Client: The target is a pyridoxamine 5'-phosphate oxidase N-terminal domain-containing protein from Bacteroidia: MATEGGGQPHASLIAITPVSEFRQIFFATYRNTRKFTNLINNGRVAVLIQGEDTELSHEPSGYALTAYGNAQEVGKTDYEEILKAHVHRNPDLANSLQSADLAVFLIKIETYQMVRGFDDVTWWPMGDSGL

The starting nanobody is: QVQLQESGGGLVEAGGSLRLSCLGSGLISDFFYVGWFRQAPGKEREFVASIFSDDGSTNYADSVKGRFTISRDNAKNTVYLQMSSLKPEDTAVYYCAGLSLFRPPVWGQGTQVTVSS

In silico complex, binder last:
Amino acid sequence: MATEGGGQPHASLIAITPVSEFRQIFFATYRNTRKFTNLINNGRVAVLIQGEDTELSHEPSGYALTAYGNAQEVGKTDYEEILKAHVHRNPDLANSLQSADLAVFLIKIETYQMVRGFDDVTWWPMGDSGL
Amino acid sequence: QVQLQESGGGLVEAGGSLRLSCLGSGLISDFFYVGWFRQAPGKEREFVASIFSDDGSTNYADSVKGRFTISRDNAKNTVYLQMSSLKPEDTAVYYCAGLSLFRPPVWGQGTQVTVSS
Repeated sequence: MATEGGGQPHASLIAITPVSEFRQIFFATYRNTRKFTNLINNGRVAVLIQGEDTELSHEPSGYALTAYGNAQEVGKTDYEEILKAHVHRNPDLANSLQSADLAVFLIKIETYQMVRGFDDVTWWPMGDSGL
Repeated sequence: QVQLQESGGGLVEAGGSLRLSCLGSGLISDFFYVGWFRQAPGKEREFVASIFSDDGSTNYADSVKGRFTISRDNAKNTVYLQMSSLKPEDTAVYYCAGLSLFRPPVWGQGTQVTVSS
């Protein structure tokens, strides 16, 4: 995930849980991190998601999906079921689930960029969903 | 994986109407997003319209707002593009495409729409 603070980009690895069929992305981060400080001051983010093309492909090509959107901190109690699912997939967070140091965020996706191979680029607008 | 096939293209006079269909070989609702795109000769492929599988919400390019309507019929496993008030500028190959989780997009073969003045 790419964030920005004072004109300086910052890239970090995050675990994600998709929400509303990939119209939104849920993630957690600690408050004492650069990404948290950046997100509080500027919610604009890009999230790179990489996958494999097919099992039958003999070429070492994958595809990459970049989600462009806006991240907002949300309440853990308002997203309790999603947070439980997220922690189930990321057990290292289980000890921090009740900690005030763990913050949770929801990204509203504005567009996806798809890149397949080196130069096959398409844009997939999500529109102005009623968030 | 689900394959997509467009139909309903053809020649139509300016001001006319045409309905494109996008039929899936399997459940089209397995795509969380189905879109129509078009490519005119010598131009880049452009977004036209999209529909979400979860709530049926839609999005349109500014150039087609108020003239085109995207819809879905799950019983027929088909996504439609209803085109009205057609202009010569709408002449293109129209593609149906689907997004699914952690898989490459699926594209149809395309259908030619030609609008004569």

What is the site like?

Consultant: It is mostly strands, where the target offers hydrophobic side chains, including Tyr112, Met114 and Trp124, alongside Arg23 and Arg116. Loops add Glu21, Phe22 and Met126. Numbering is sequential along each chain, with no antibody scheme. All structures and outcomes here are computed and would need experimental confirmation.

Client: Suppose we change Pro105 to Asp in the binder's CDR3. Is it a poorer binder?

Consultant: No, it is predicted to be far better, and becomes the parent, the design we build on. The start has no reliable pose. Now Asp105 rests against target Met114 and Trp124, with a salt bridge and backbone hydrogen bond to Arg116. Removing proline frees a backbone NH, which may matter as much as the charge.

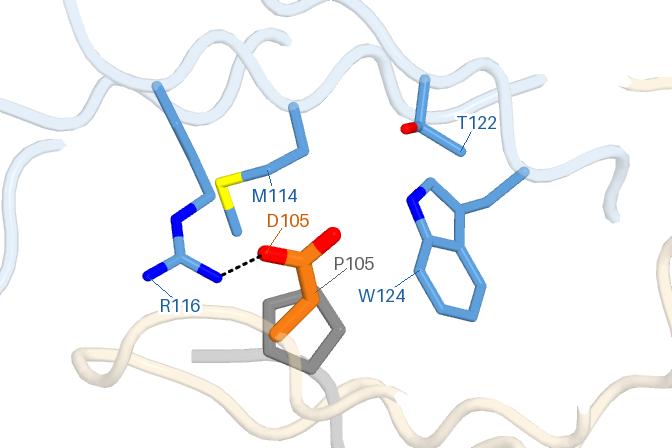
Pro105 to Asp, with the old side chain gray, the new one orange, and target Met114, Arg116 and Trp124 blue. Only one of the repeated predictions is pictured each time, with dashes for its possible hydrogen bonds; the text goes by what most predictions agree on, which may be fewer bonds.

Client: Would Asn59 to Gln in CDR2, with Leu99 to Phe in CDR3, be worth keeping?

Consultant: No, predicted binding declines sharply, leaving no dependable pose. The parent's Asn59 meets target Gly127, and its Leu99 lies against target Tyr112 and Trp124. A ring may crowd those aromatics, though either replacement could be responsible.

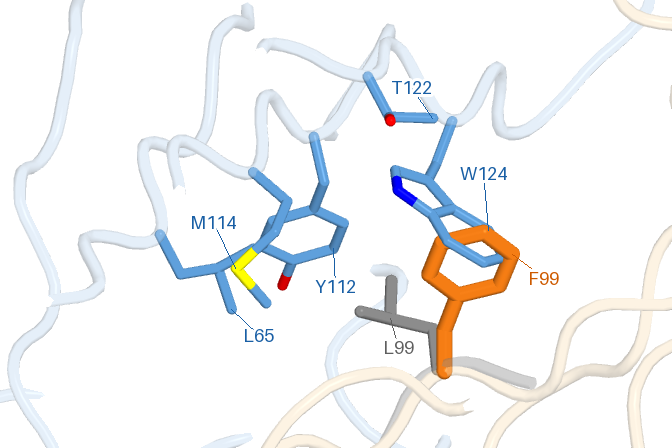
Leu99 to Phe, overlaid on the parent's pose near target Tyr112 and Trp124.

Client: Would you expect Ala97 to Val and Leu99 to Ile, both in CDR3, to loosen the hold?

Consultant: Yes, the modelled hold loosens greatly, and the variant cannot be placed reliably. Both original residues touch target Trp124, where branching near the backbone may fit poorly.

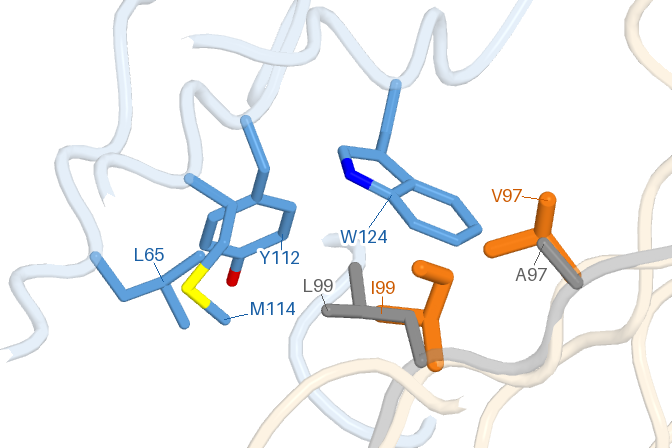
Ala97 to Val and Leu99 to Ile, overlaid on the parent's pose near target Tyr112 and Trp124.

Client: Is it true that Leu101 to Phe and Phe102 to Tyr in CDR3 leave binding unaffected?

Consultant: Yes, predicted binding is essentially unaffected, so the parent stays. Leu101 touches target Phe22, whereas Phe101 also reaches Ile16, Pro18, Ile49, Leu65 and Tyr112. Binder Tyr102 keeps the contact with target Gly51 and the backbone hydrogen bond to Tyr63, adding Gln50. The contacts don't explain why this brings no gain.

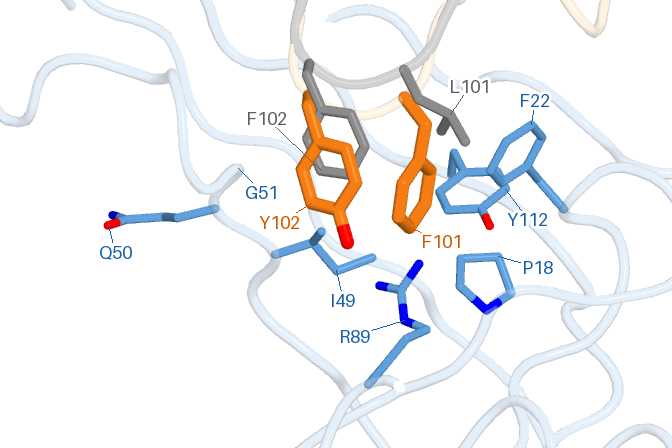
Leu101 to Phe and Phe102 to Tyr, near target Phe22, Ile49 and Gln50.

Client: Do Asp55 to Tyr and Ser57 to Lys in CDR2 leave binding intact?

Consultant: No, they severely impair predicted binding, and no clear pose remains. In the parent, target Arg23 makes a salt bridge with binder Asp55 and a hydrogen bond with Ser57. Removing an acid and adding a positive charge probably suits that arginine badly.

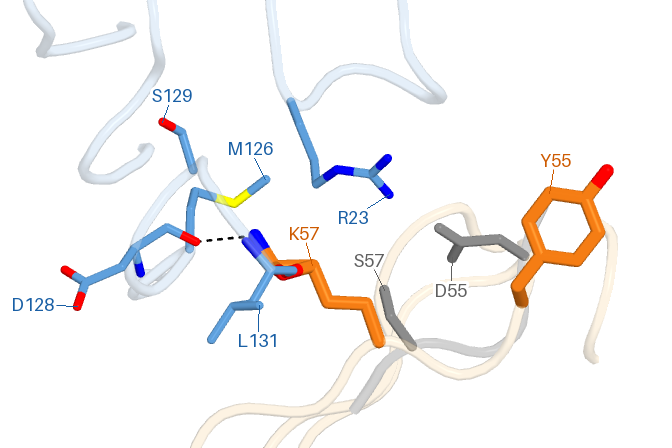
Asp55 to Tyr and Ser57 to Lys, with target Arg23 and Met126.

Client: Suppose we change Asn59 to Ser and Asp105 to Trp. Is binding poorer?

Consultant: Yes, it is predicted to be much poorer, with no settled pose. Tryptophan cannot keep the salt bridge to target Arg116 and may be too bulky beside Met114 and Trp124. Serine could also disturb the contact with target Gly127.

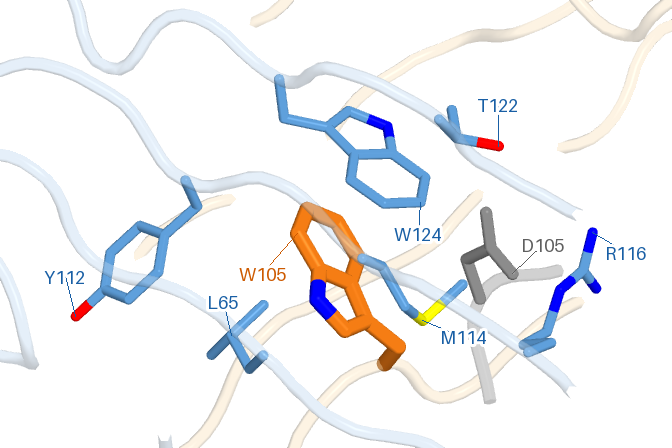
Asp105 to Trp, with target Met114, Arg116 and Trp124.

Client: If Phe32 to Trp in CDR1 and Ala97 to Leu were adopted, would they be worth keeping?

Consultant: No, computed binding falls steeply and the pose becomes uncertain. Binder Phe32 lies against target Glu21 and Tyr112, and binder Ala97 against target Trp124. Both replacements add bulk where room may be scarce.

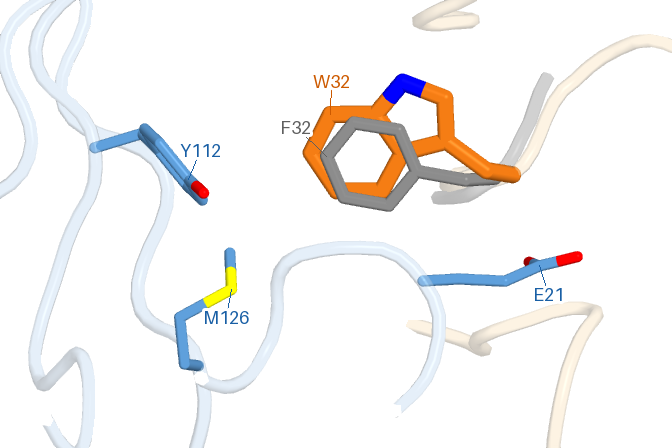
Phe32 to Trp, overlaid on the parent's pose near target Glu21 and Tyr112.

Client: Would you expect Asp54 to Phe in CDR2 to loosen the hold?

Consultant: Yes, the predicted hold loosens. Asp54 forms a salt bridge with target Arg23, despite sitting near the like-charged Glu21. Phe54 touches target Phe22, Ile109, Tyr112, Trp124, Pro125 and Arg23, with a backbone hydrogen bond to the last, but in a different pose. These contacts apparently fail to compensate for the original arrangement.

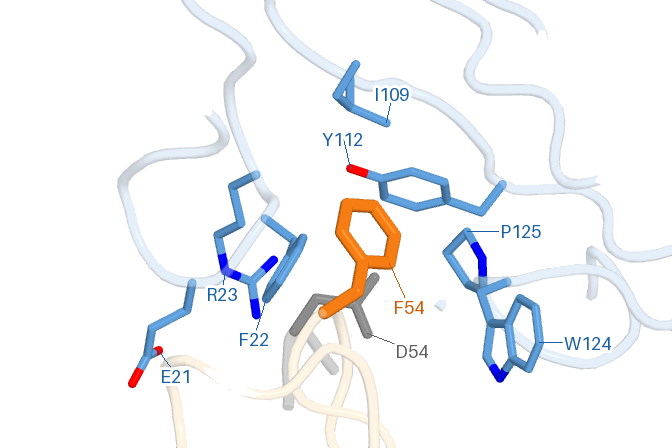
Asp54 to Phe, with the parent overlaid on the new pose near target Phe22, Arg23 and Trp124.

Client: Is it true that Asp30 to Ser in CDR1, with Asp105 to Ser, leaves binding unaffected?

Consultant: Yes, expected binding is about the same, and the parent stays. Neither residue at binder position 30 makes a steady contact. Ser105 still meets target Met114 and Trp124 but loses both bonds to Arg116, suggesting that those bonds are dispensable.

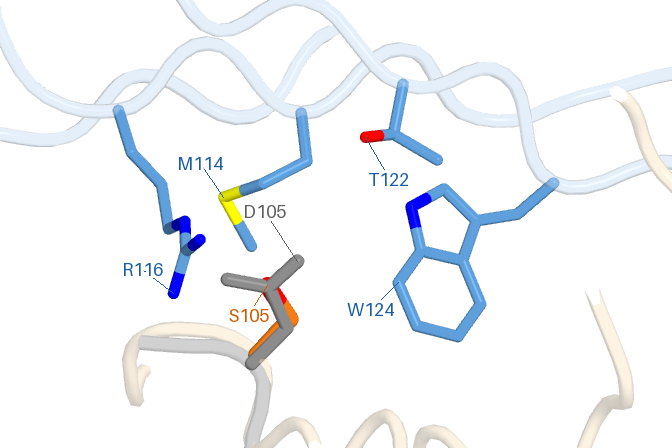
Asp105 to Ser, with target Met114, Arg116 and Trp124.

Client: Does Phe52 to Glu in CDR2, with Asp105 to Thr, leave binding intact?

Consultant: No, predicted binding suffers badly, with no trustworthy pose. Glutamate replaces a ring lying against target Arg23 and Met126. Since serine seems tolerated at binder position 105, that lost packing is a plausible cause, but threonine's branching could also hurt.

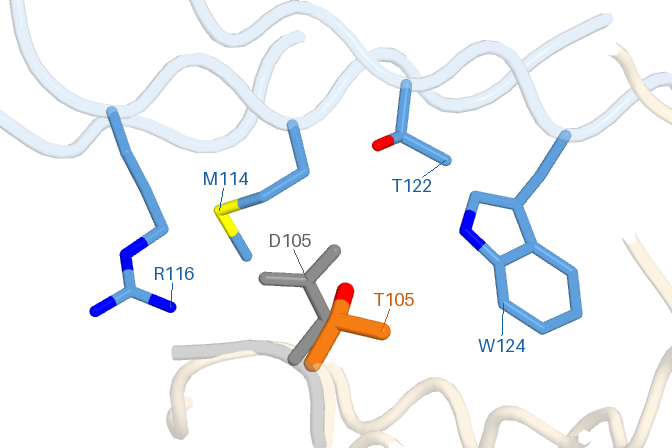
Asp105 to Thr, with target Met114, Arg116 and Trp124.

Client: Suppose Ala97 to Leu comes with Arg103 to Tyr in CDR3. Is this a poorer binder?

Consultant: Yes, far poorer in the predictions, and its placement is unclear. The parent's Arg103 has a backbone hydrogen bond to target Tyr63, which tyrosine could in principle keep. Crowding at target Trp124 is again suspect, although no variant enlarges binder Ala97 alone.

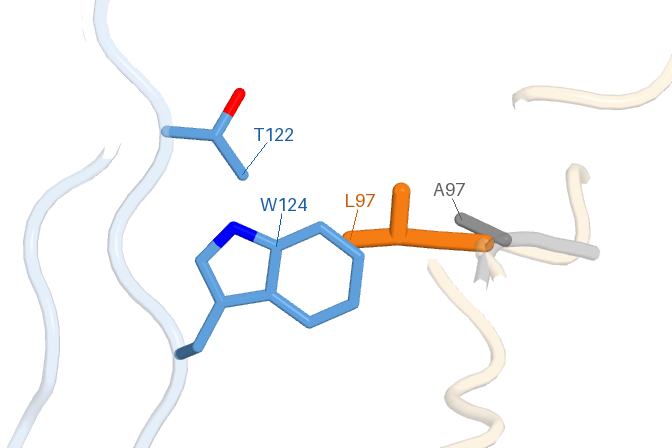
Ala97 to Leu, overlaid on the parent's pose near target Thr122 and Trp124.

Client: Would you expect Ser57 to Thr to loosen the hold?

Consultant: No, the modelled hold hardly changes, so the parent stays. The hydrogen bond to target Arg23 gives way to a glancing contact, suggesting that this bond contributes little.

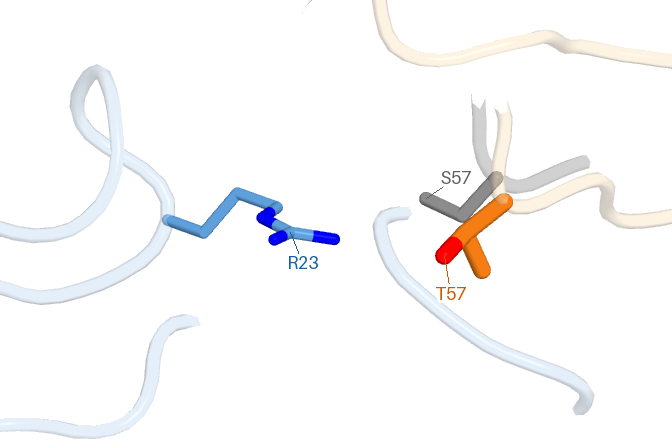
Ser57 to Thr, beside target Arg23.

Client: Is it true that Leu101 to Gly and Arg103 to Asn leave binding unaffected?

Consultant: No, predicted binding rises, and this variant becomes the parent. Gly101 only grazes target Phe22. Binder Asn103 loses the backbone hydrogen bond and just brushes target Asp53, Tyr63 and Met114. However, binder Phe102 leaves target Gly51 for Ile16, Pro18 and Phe22. A more flexible loop may let the ring settle into that hydrophobic patch, though neither replacement is isolated.

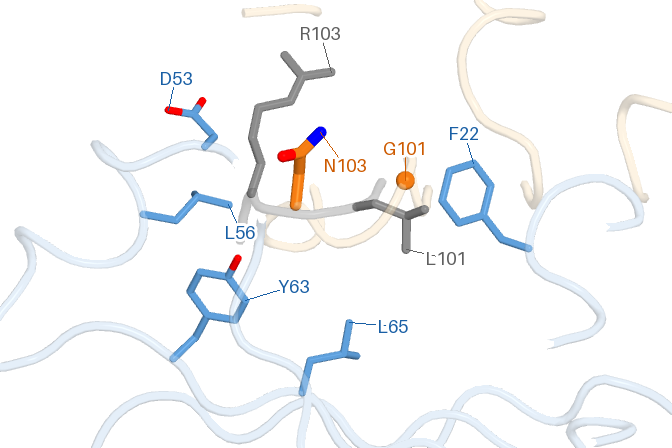
Leu101 to Gly and Arg103 to Asn, near target Phe22, Asp53 and Tyr63.

Client: Does Gly101 to Asp leave binding intact?

Consultant: No, it impairs predicted binding, despite fuller contact with target Phe22. A charge may be costly against that ring, or the loop may miss glycine's freedom.

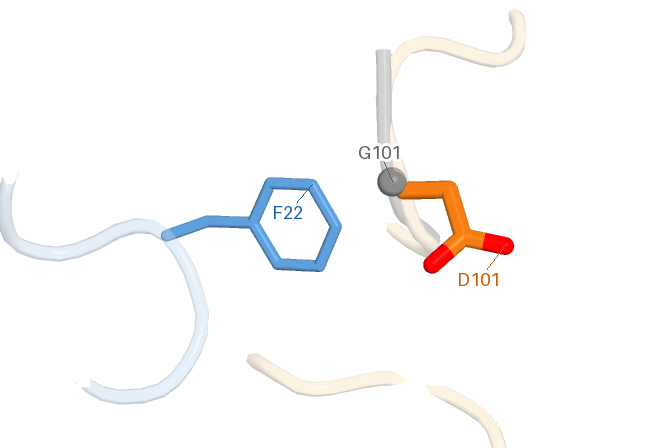
Gly101 to Asp, beside target Phe22.

Client: Suppose we change Leu99 to Ser and Asn103 to Gln. Is binding poorer?

Consultant: Yes, computed binding is far poorer, without a convincing pose. The parent's Asn103 makes only light contacts, so losing leucine's hydrophobic packing against target Tyr112 and Trp124 seems the likelier cause.

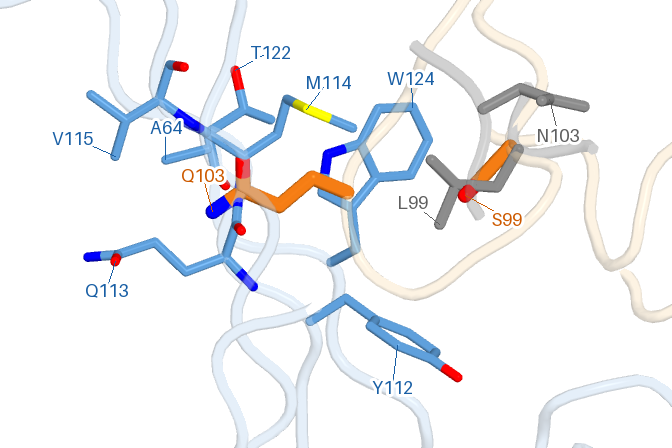
Leu99 to Ser and Asn103 to Gln, overlaid on the parent's pose near target Tyr112, Met114 and Trp124.

Client: Would Phe32 to Val and Asn103 to Val be worth keeping?

Consultant: No, predicted binding declines. Val32 keeps target Phe22 and gains Glu21 but loses Tyr112, while binder position 103 stays peripheral. Target Trp124 gains a hydrogen bond from binder Asp105 but loses contact with binder Trp107. The lost aromatic packing may outweigh the gains.

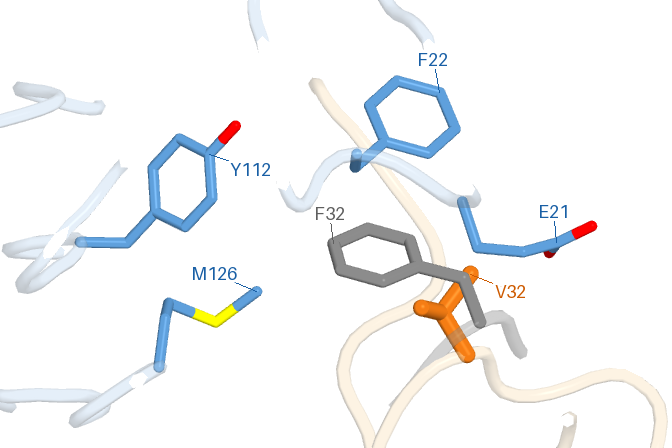
Phe32 to Val, near target Glu21, Phe22 and Tyr112.

Client: Would you expect Phe52 to Leu and Asn103 to Arg to loosen the hold?

Consultant: No, the predicted hold tightens, and both are kept. Leu52 preserves the packing against target Arg23 and Met126, while binder Arg103 only skims target Tyr63 and Met114. Target Arg23 gains packing from binder Asp54 but loses its hydrogen bond with Ser57, and binder Phe102 loses target Leu65. These shifts don't clearly explain the improvement.

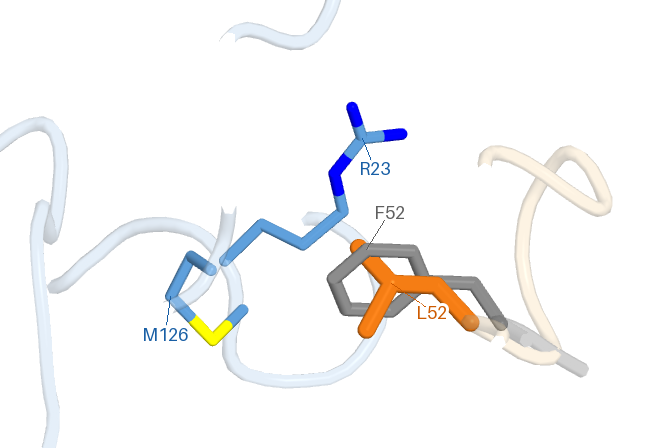
Phe52 to Leu, beside target Arg23 and Met126.

Client: Which design is best overall?

Consultant: That last variant, with a confident modelled interface and far better predicted binding than the start. It carries Phe52 to Leu, Leu101 to Gly and Pro105 to Asp, with Arg103 restored: QVQLQESGGGLVEAGGSLRLSCLGSGLISDFFYVGWFRQAPGKEREFVASILSDDGSTNYADSVKGRFTISRDNAKNTVYLQMSSLKPEDTAVYYCAGLSGFRPDVWGQGTQVTVSS

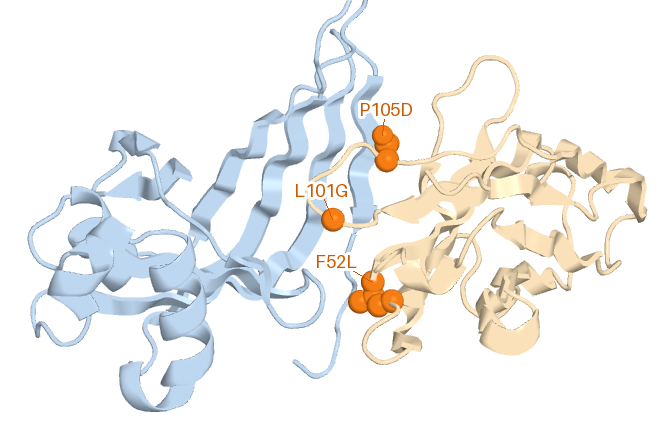
The final complex, with the target pale blue, the binder pale orange and side chains differing from the start as orange spheres.

Client: What does this target want from a binder?

Consultant: The predictions favor close hydrophobic packing around target Tyr112 and Trp124, supplied by the binder's small Ala97, aliphatic Leu99 and aromatic Phe32, Tyr33, Phe37 and Trp107. They also favor binder Phe102 in the patch around target Ile16, Pro18 and Phe22, with a flexible glycine just before it.

Around target Arg23, they favor the binder's acidic Asp54 and Asp55 and a hydrophobic residue at 52, while framework Arg45 pairs with target Asp120. Replacing binder Pro105 with aspartate gives the clearest single gain, although serine appears to serve too.

The predictions argue against Pro105, Phe54 and Asp101 in the binder. Less certainly, because the replacements come in pairs, they discourage enlarging Ala97, replacing Leu99 or Phe32, adding bulk at 105, and bringing positive charge near target Arg23.